# A helical minibinder against a mannose-specific IIA component

The surface this binder covered was a largely hydrophobic stretch of helices, bordered by acidic side chains and a C-terminal tail ending in phenylalanines. It belonged to the PTS system mannose-specific IIA component from Hungatella.

Target sequence: MRHILIATHGRIASGLKSALKLFLNKADDITVIDAYVGEADENYERDLELFLGGMQEGDEAYIFTDIKAGSVNQKVMAALDGFDKRTVLVTNVNLPLLVGLLVEDDVKTPEEIKAMIEMAQPEVISLEELKKNHVYTTENDFF

Starting three-helix binder: MDPDILRTLLRILMYQYLALKKDRSPAAIEQVRQAVSEAMAEHPDPDDSPQAVVRTALRILRERQ

Predicted structure:
Amino acid sequence: MRHILIATHGRIASGLKSALKLFLNKADDITVIDAYVGEADENYERDLELFLGGMQEGDEAYIFTDIKAGSVNQKVMAALDGFDKRTVLVTNVNLPLLVGLLVEDDVKTPEEIKAMIEMAQPEVISLEELKKNHVYTTENDFF
Amino acid sequence: MDPDILRTLLRILMYQYLALKKDRSPAAIEQVRQAVSEAMAEHPDPDDSPQAVVRTALRILRERQ
């Protein structure tokens, strides 16, 4: 069975889950950790332990974090040290990446995930280049 | 189904497929367009989800390799 955790500083994880419900039929099954949203001493480590402890033999997981090397990413990495189930950890997550990875039910291979990440990067959009190419952009409109 | 949600998913499908193939040629894009058209024909029920259309299109693309 595939398990999905999104863990972020603040309510980004809940916001991402909310947006994923627009695209995915089973987005309600996503576990979210909104770290640091309450008391100064956030206790999300228990929620992380419950997520990992709920996985059974043969289960697989995606775990997504917001900021590489941030405190949430570091605690997740520490919790995964010695963890005995197949787990894919992706950081610097954004909505296009999540949609692409989760539209199908399987856990993608590392090669597939790398390709998806390359196509999900933030981009600077040049209005100058759009004006120059407006005819060709219209002709290449995919849908 | 919501046409804006469907359009967004189909664009993600194109990026996913083209990234895996490492091929952005007009022929590869046309293969995606044809697979999308076939997938939509398999989902005539307006209550079918955009996700179902995208999954069908990905299946068609894989079968054509």

All structures and outcomes came from computational predictions, not measurements. Each design was made from, and compared with, the best so far, called the working design.

## 1. p.Gln16Asn

The p.Gln16Asn mutation, in helix 1, ranked far better and was carried forward. Both amides lay against target Met116, while binder Arg7 lost target Phe143 and binder Ala19 lost target Ala115. Asparagine, a methylene shorter, may have fitted more comfortably, but the contacts did not explain so large a gain.

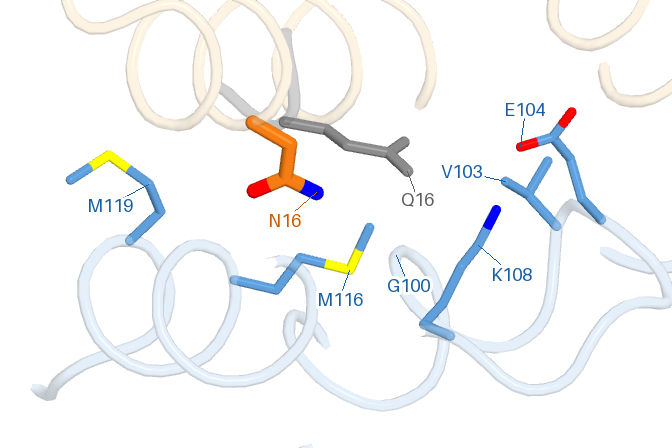
Binder p.Gln16Asn, with the old side chain gray, the new one orange, and target residues including Met116 and Met119 blue. Only one of the repeated predictions is pictured each time, with dashes for its possible hydrogen bonds; a bond that most other predictions lack is treated as absent in the text.

## 2. p.Leu10Val and p.Asn16Gln

Combining p.Leu10Val with p.Asn16Gln in helix 1 ranked far worse. Valine met target Phe142 where leucine had met Phe143, and the restored glutamine stayed on target Met116. Given design 1, the reversion probably contributed, though valine's share was not isolated.

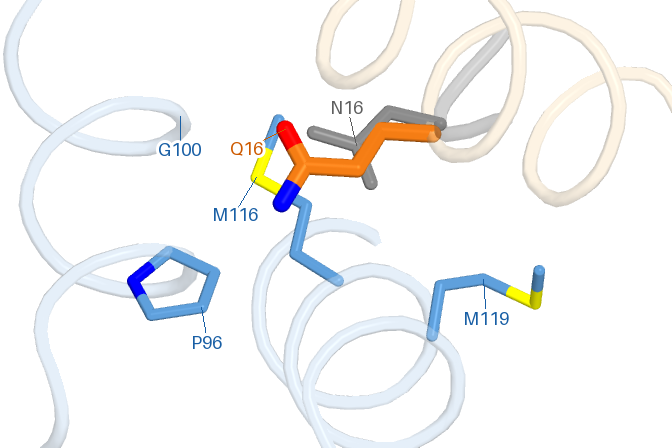
Binder p.Asn16Gln with target Pro96, Gly100, Met116 and Met119.

## 3. p.Leu9Met

With p.Leu9Met in helix 1, the binder ranked better and became the working design. Leucine had reached only target Phe23, whereas methionine also met Val99 and Val103. Its flexible, unbranched chain plausibly followed this hydrophobic patch more closely. Binder Leu20 also gained target Glu111.

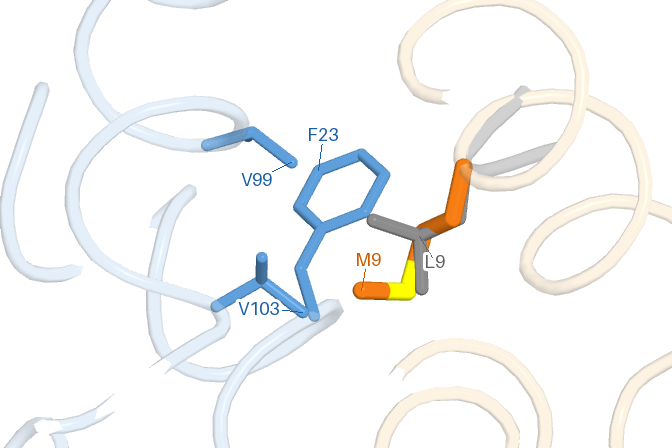
Binder p.Leu9Met with target Phe23, Val99 and Val103.

## 4. p.Ala19Arg

Farther along helix 1, p.Ala19Arg was expected to hurt greatly. Arginine kept alanine's contact with target Met119, but the surrounding packing shifted: binder Ile12 replaced Tyr15 on that methionine, and binder Met9 lost target Val99. A long, charged side chain may have been hard to accommodate here.

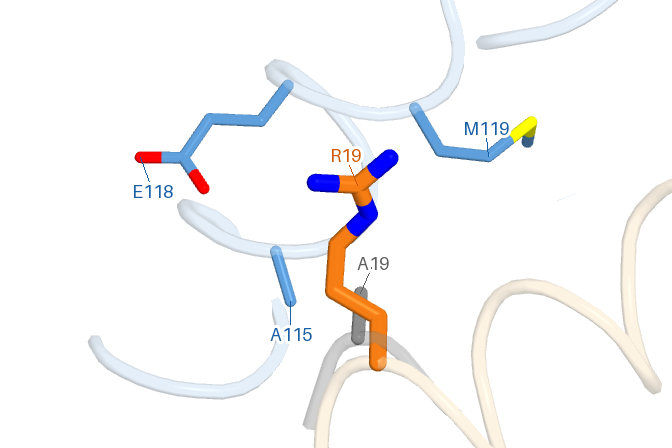
Binder p.Ala19Arg beside target Ala115, Glu118 and Met119.

## 5. p.Arg55Gln

In helix 3, p.Arg55Gln ranked worse. Glutamine preserved the hydrogen bond to the backbone of target Val103 and rested against that residue, but gave up arginine's contact with Glu104 and salt bridge to Asp105. Removing a positive charge beside this acidic loop was a likely cost.

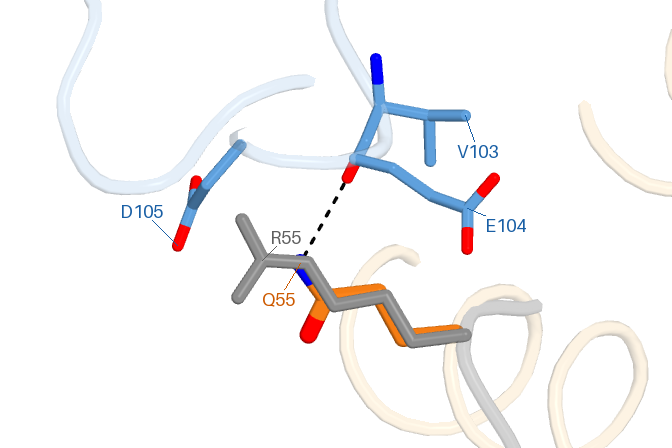
Binder p.Arg55Gln beside target Val103, Glu104 and Asp105.

## 6. p.Met9Arg

The helix 1 mutation p.Met9Arg ranked far worse. The binder could not be placed reliably, leaving arginine's contacts unknown. Methionine had sat among target Phe23, Val99 and Val103, where burying a charge would presumably be costly.

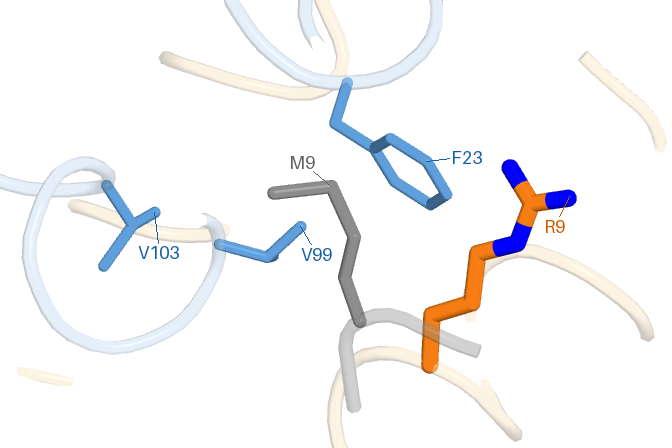
Binder p.Met9Arg, overlaid on the earlier design's pose, with target Phe23, Val99 and Val103.

## 7. p.Gln51Phe

Introducing p.Gln51Phe into helix 3 was expected to hurt. Glutamine had touched target Leu24 and hydrogen-bonded to the backbones of Asn25 and Val103. Phenylalanine contacted the same residues, but its ring could not supply those bonds, and binder Ser49 also lost its hydrogen bond to target Asn25. Packing apparently did not compensate.

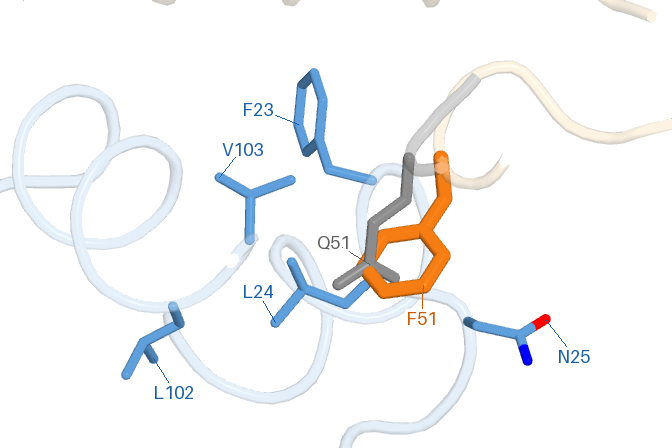
Binder p.Gln51Phe with target residues including Leu24, Asn25 and Val103.

## 8. p.Leu10Gln and p.Met14Gln

Together, p.Leu10Gln and p.Met14Gln in helix 1 left the ranking about the same and were not kept. Binder Leu10 had lain against target Phe143, and Met14 against target Glu139 and Phe142. Afterwards Gln10 had no consistent partner and Gln14 only grazed target Phe143, suggesting that this packing against the tail counted for little.

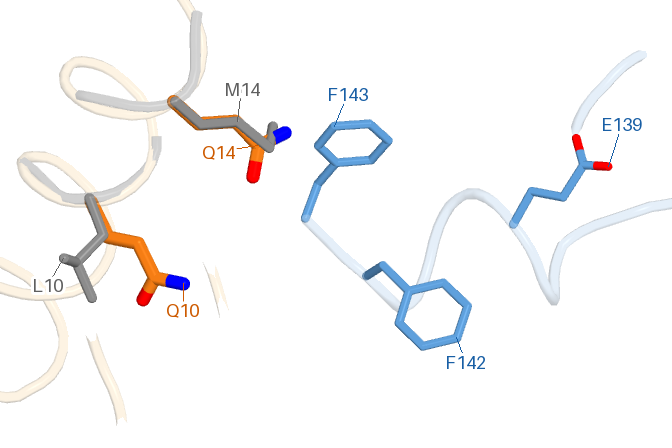
Binder p.Leu10Gln and p.Met14Gln with target Glu139, Phe142 and Phe143.

## 9. p.Ala19Phe

The design carrying p.Ala19Phe ranked far worse. The ring extended from helix 1 to target Ala115 and Glu118 as well as alanine's partner Met119, while binder Leu20 lost target Glu111. Since arginine had also fared badly here, bulk seemed the common problem, perhaps because the helices approached closely.

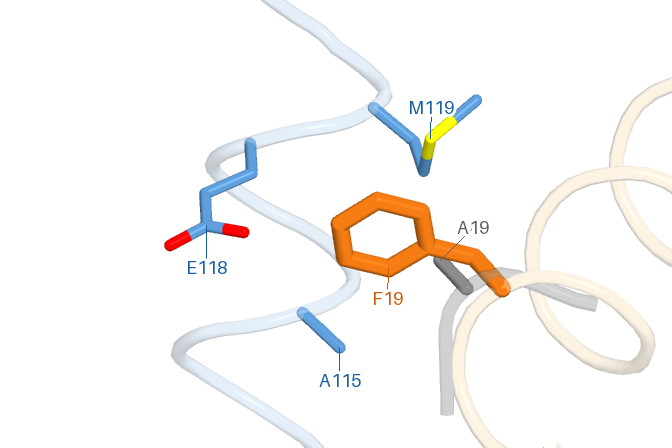
Binder p.Ala19Phe beside target Ala115, Glu118 and Met119.

## 10. p.Asn16Ile and p.Leu20Trp

Pairing p.Asn16Ile with p.Leu20Trp in helix 1 was expected to hurt severely. Binder Asn16 had contacted target Met116, and Leu20 had met target Glu111, Glu112 and Ala115, but the new complex was too uncertain to interpret. Either the branched, nonpolar isoleucine or the large indole could have disturbed the fit.

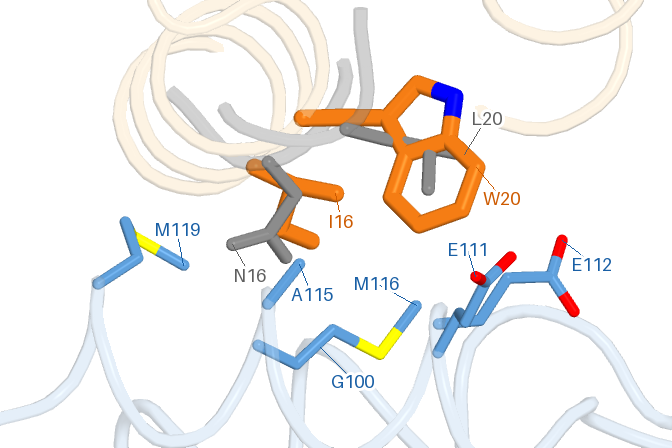
Binder p.Asn16Ile and p.Leu20Trp with target residues including Glu111, Glu112, Ala115 and Met116.

## 11. p.Leu18Gln and p.Arg55Gln

The combination of p.Leu18Gln in helix 1 and p.Arg55Gln in helix 3 ranked better, and both entered the working design. Binder Leu18 had lacked a stable target contact; Gln18 brushed target Phe142, which binder Tyr15 now also engaged. Binder Gln55 again kept the bond to the target's Val103 backbone and lost the Asp105 salt bridge.

Because p.Arg55Gln alone had ranked worse on the same background, the gain pointed to Gln18, by itself or in concert with Gln55. A polar side chain may have suited this peripheral position.

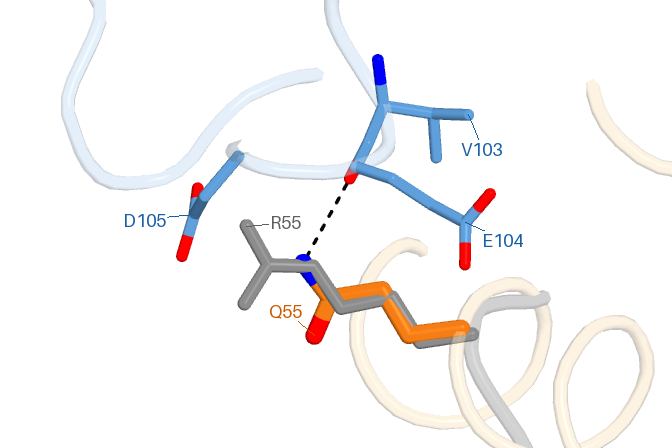
Binder p.Arg55Gln with target Val103, Glu104 and Asp105.

## 12. p.Thr8Gly and p.Ile29Val

A worse ranking followed p.Thr8Gly in helix 1 with p.Ile29Val in helix 2. Glycine lost threonine's contact with target Phe23, while valine retained isoleucine's with target Phe142. Lost packing and glycine's poor helix propensity were plausible causes, although neither mutation was tested alone.

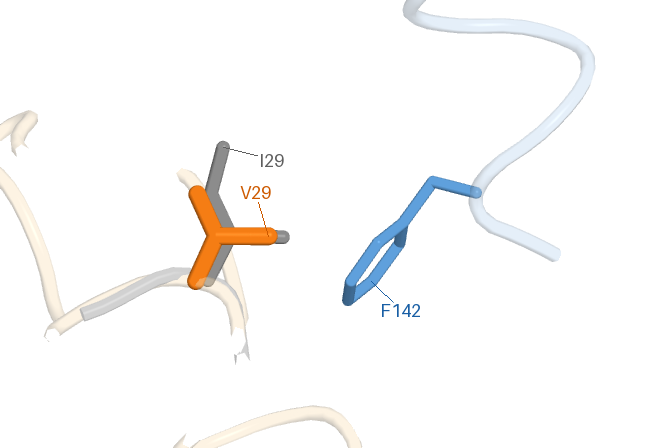
Binder p.Ile29Val beside target Phe142.

## 13. p.Met14Ile and p.Leu20Thr

The helix 1 pair p.Met14Ile and p.Leu20Thr ranked far worse. Isoleucine lost methionine's hold on target Phe142 and Phe143, and threonine merely skimmed target Met116 where leucine had met Glu111 and Glu112. Binder Tyr15 and Ile29 also left target Phe142, and binder Arg33 lost its hydrogen bond to that backbone. Position 14 had tolerated glutamine in design 8, casting some suspicion on threonine, but the effects could not be separated.

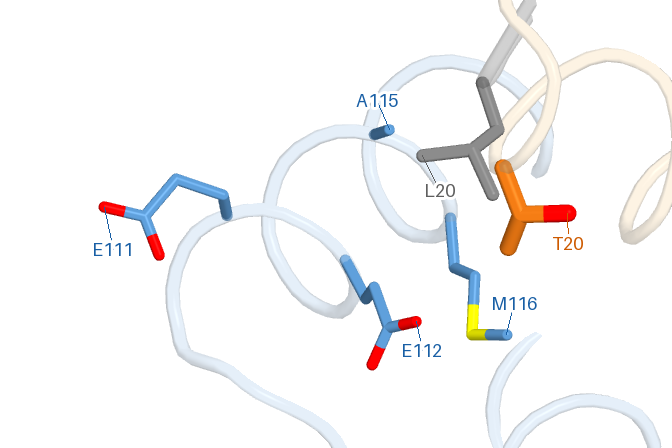
Binder p.Leu20Thr with target Glu111, Glu112, Ala115 and Met116.

## 14. p.Arg11Gln

The ranking was essentially unchanged by p.Arg11Gln in helix 1, so arginine stayed. It had made only glancing contact with the target's tail, whereas glutamine hydrogen-bonded to target Asp141 and the Phe142 backbone. Binder Arg7 also gained a salt bridge to target Asp141. Extra bonds to a possibly mobile tail seemed to add little.

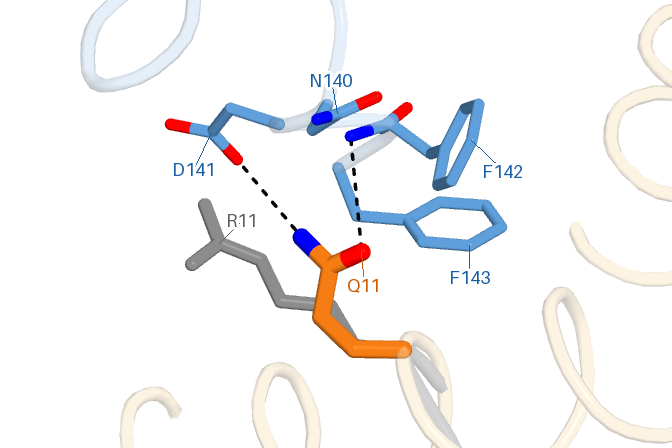
Binder p.Arg11Gln with target Asn140, Asp141, Phe142 and Phe143.

## 15. p.Thr8Val

In helix 1, p.Thr8Val was expected neither to help nor to hurt, and was not retained. These similarly shaped side chains both leaned on target Phe23, suggesting that threonine's hydroxyl was dispensable.

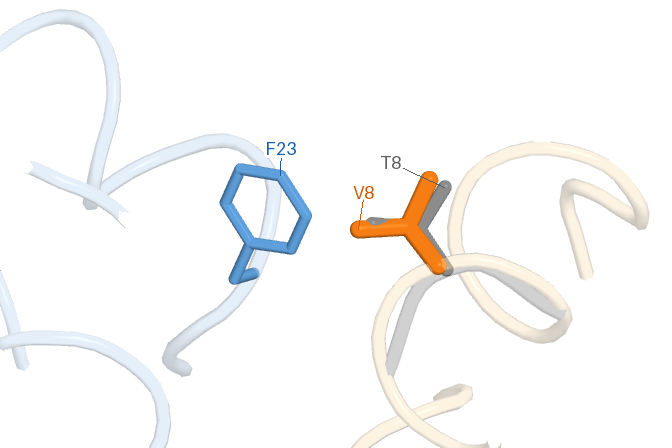
Binder p.Thr8Val beside target Phe23.

## 16. p.Thr56Ser

The p.Thr56Ser design ranked about level and was set aside. Neither residue at this helix 3 position consistently touched the target, which probably explained why losing a methyl group mattered little.

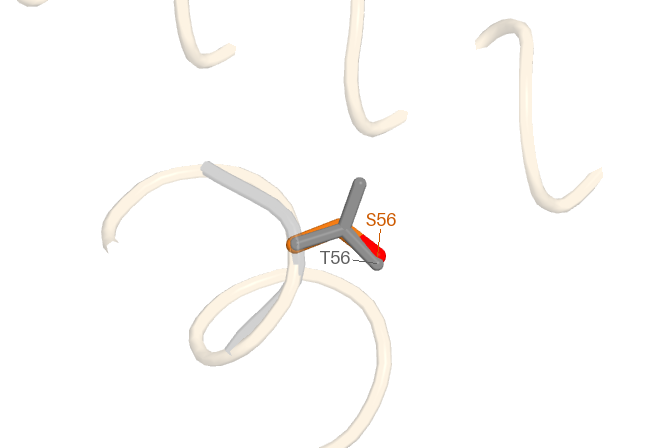
Binder p.Thr56Ser, with no target residue near enough to draw.

## 17. p.Leu20Ile

With p.Leu20Ile in helix 1, the ranking was again about the same, and leucine remained. Isoleucine kept the contact with target Glu112 but not Glu111. An aliphatic side chain of equal size apparently sufficed.

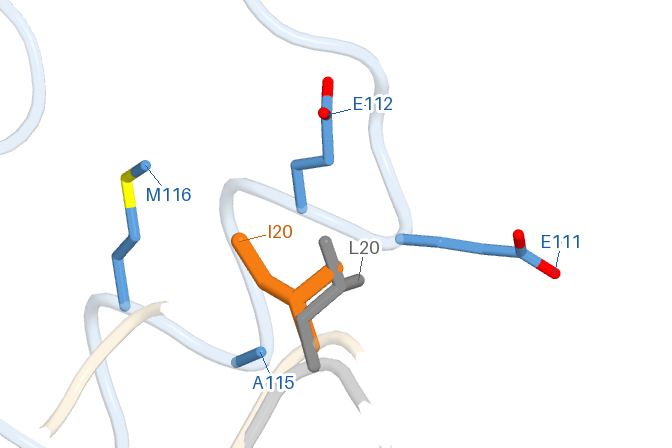
Binder p.Leu20Ile with target Glu111, Glu112, Ala115 and Met116.

## What the target asked of a binder

Design 11 was the best overall. Carrying p.Leu9Met, p.Gln16Asn, p.Leu18Gln and p.Arg55Gln, it ranked far better than the start and had a confidently predicted interface.

Final sequence: MDPDILRTMLRILMYNYQALKKDRSPAAIEQVRQAVSEAMAEHPDPDDSPQAVVQTALRILRERQ

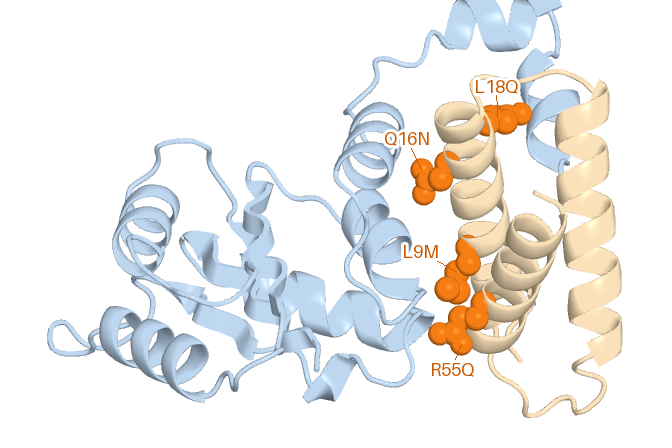
The final complex, with the target pale blue, the binder pale orange and side chains differing from the start as orange spheres.

The predictions favored a closely fitted helix 1. That meant methionine at binder position 9 against target Phe23, Val99 and Val103, a short amide at 16 against target Met116, and alanine at 19 against target Ala115 and Met119. Threonine or valine served at binder position 8, and leucine or isoleucine at 20. On helix 3, they favored glutamine at 51, hydrogen-bonding to the target backbone. Glutamine at 55 came out ahead only when accompanied by glutamine at 18.

The changes to avoid, by these predictions, were arginine at binder position 9, bulk at 19, lengthening Asn16 to glutamine, phenylalanine at 51 and possibly glycine at 8. Adding polar contacts to the target's tail through position 11 brought no predicted advantage.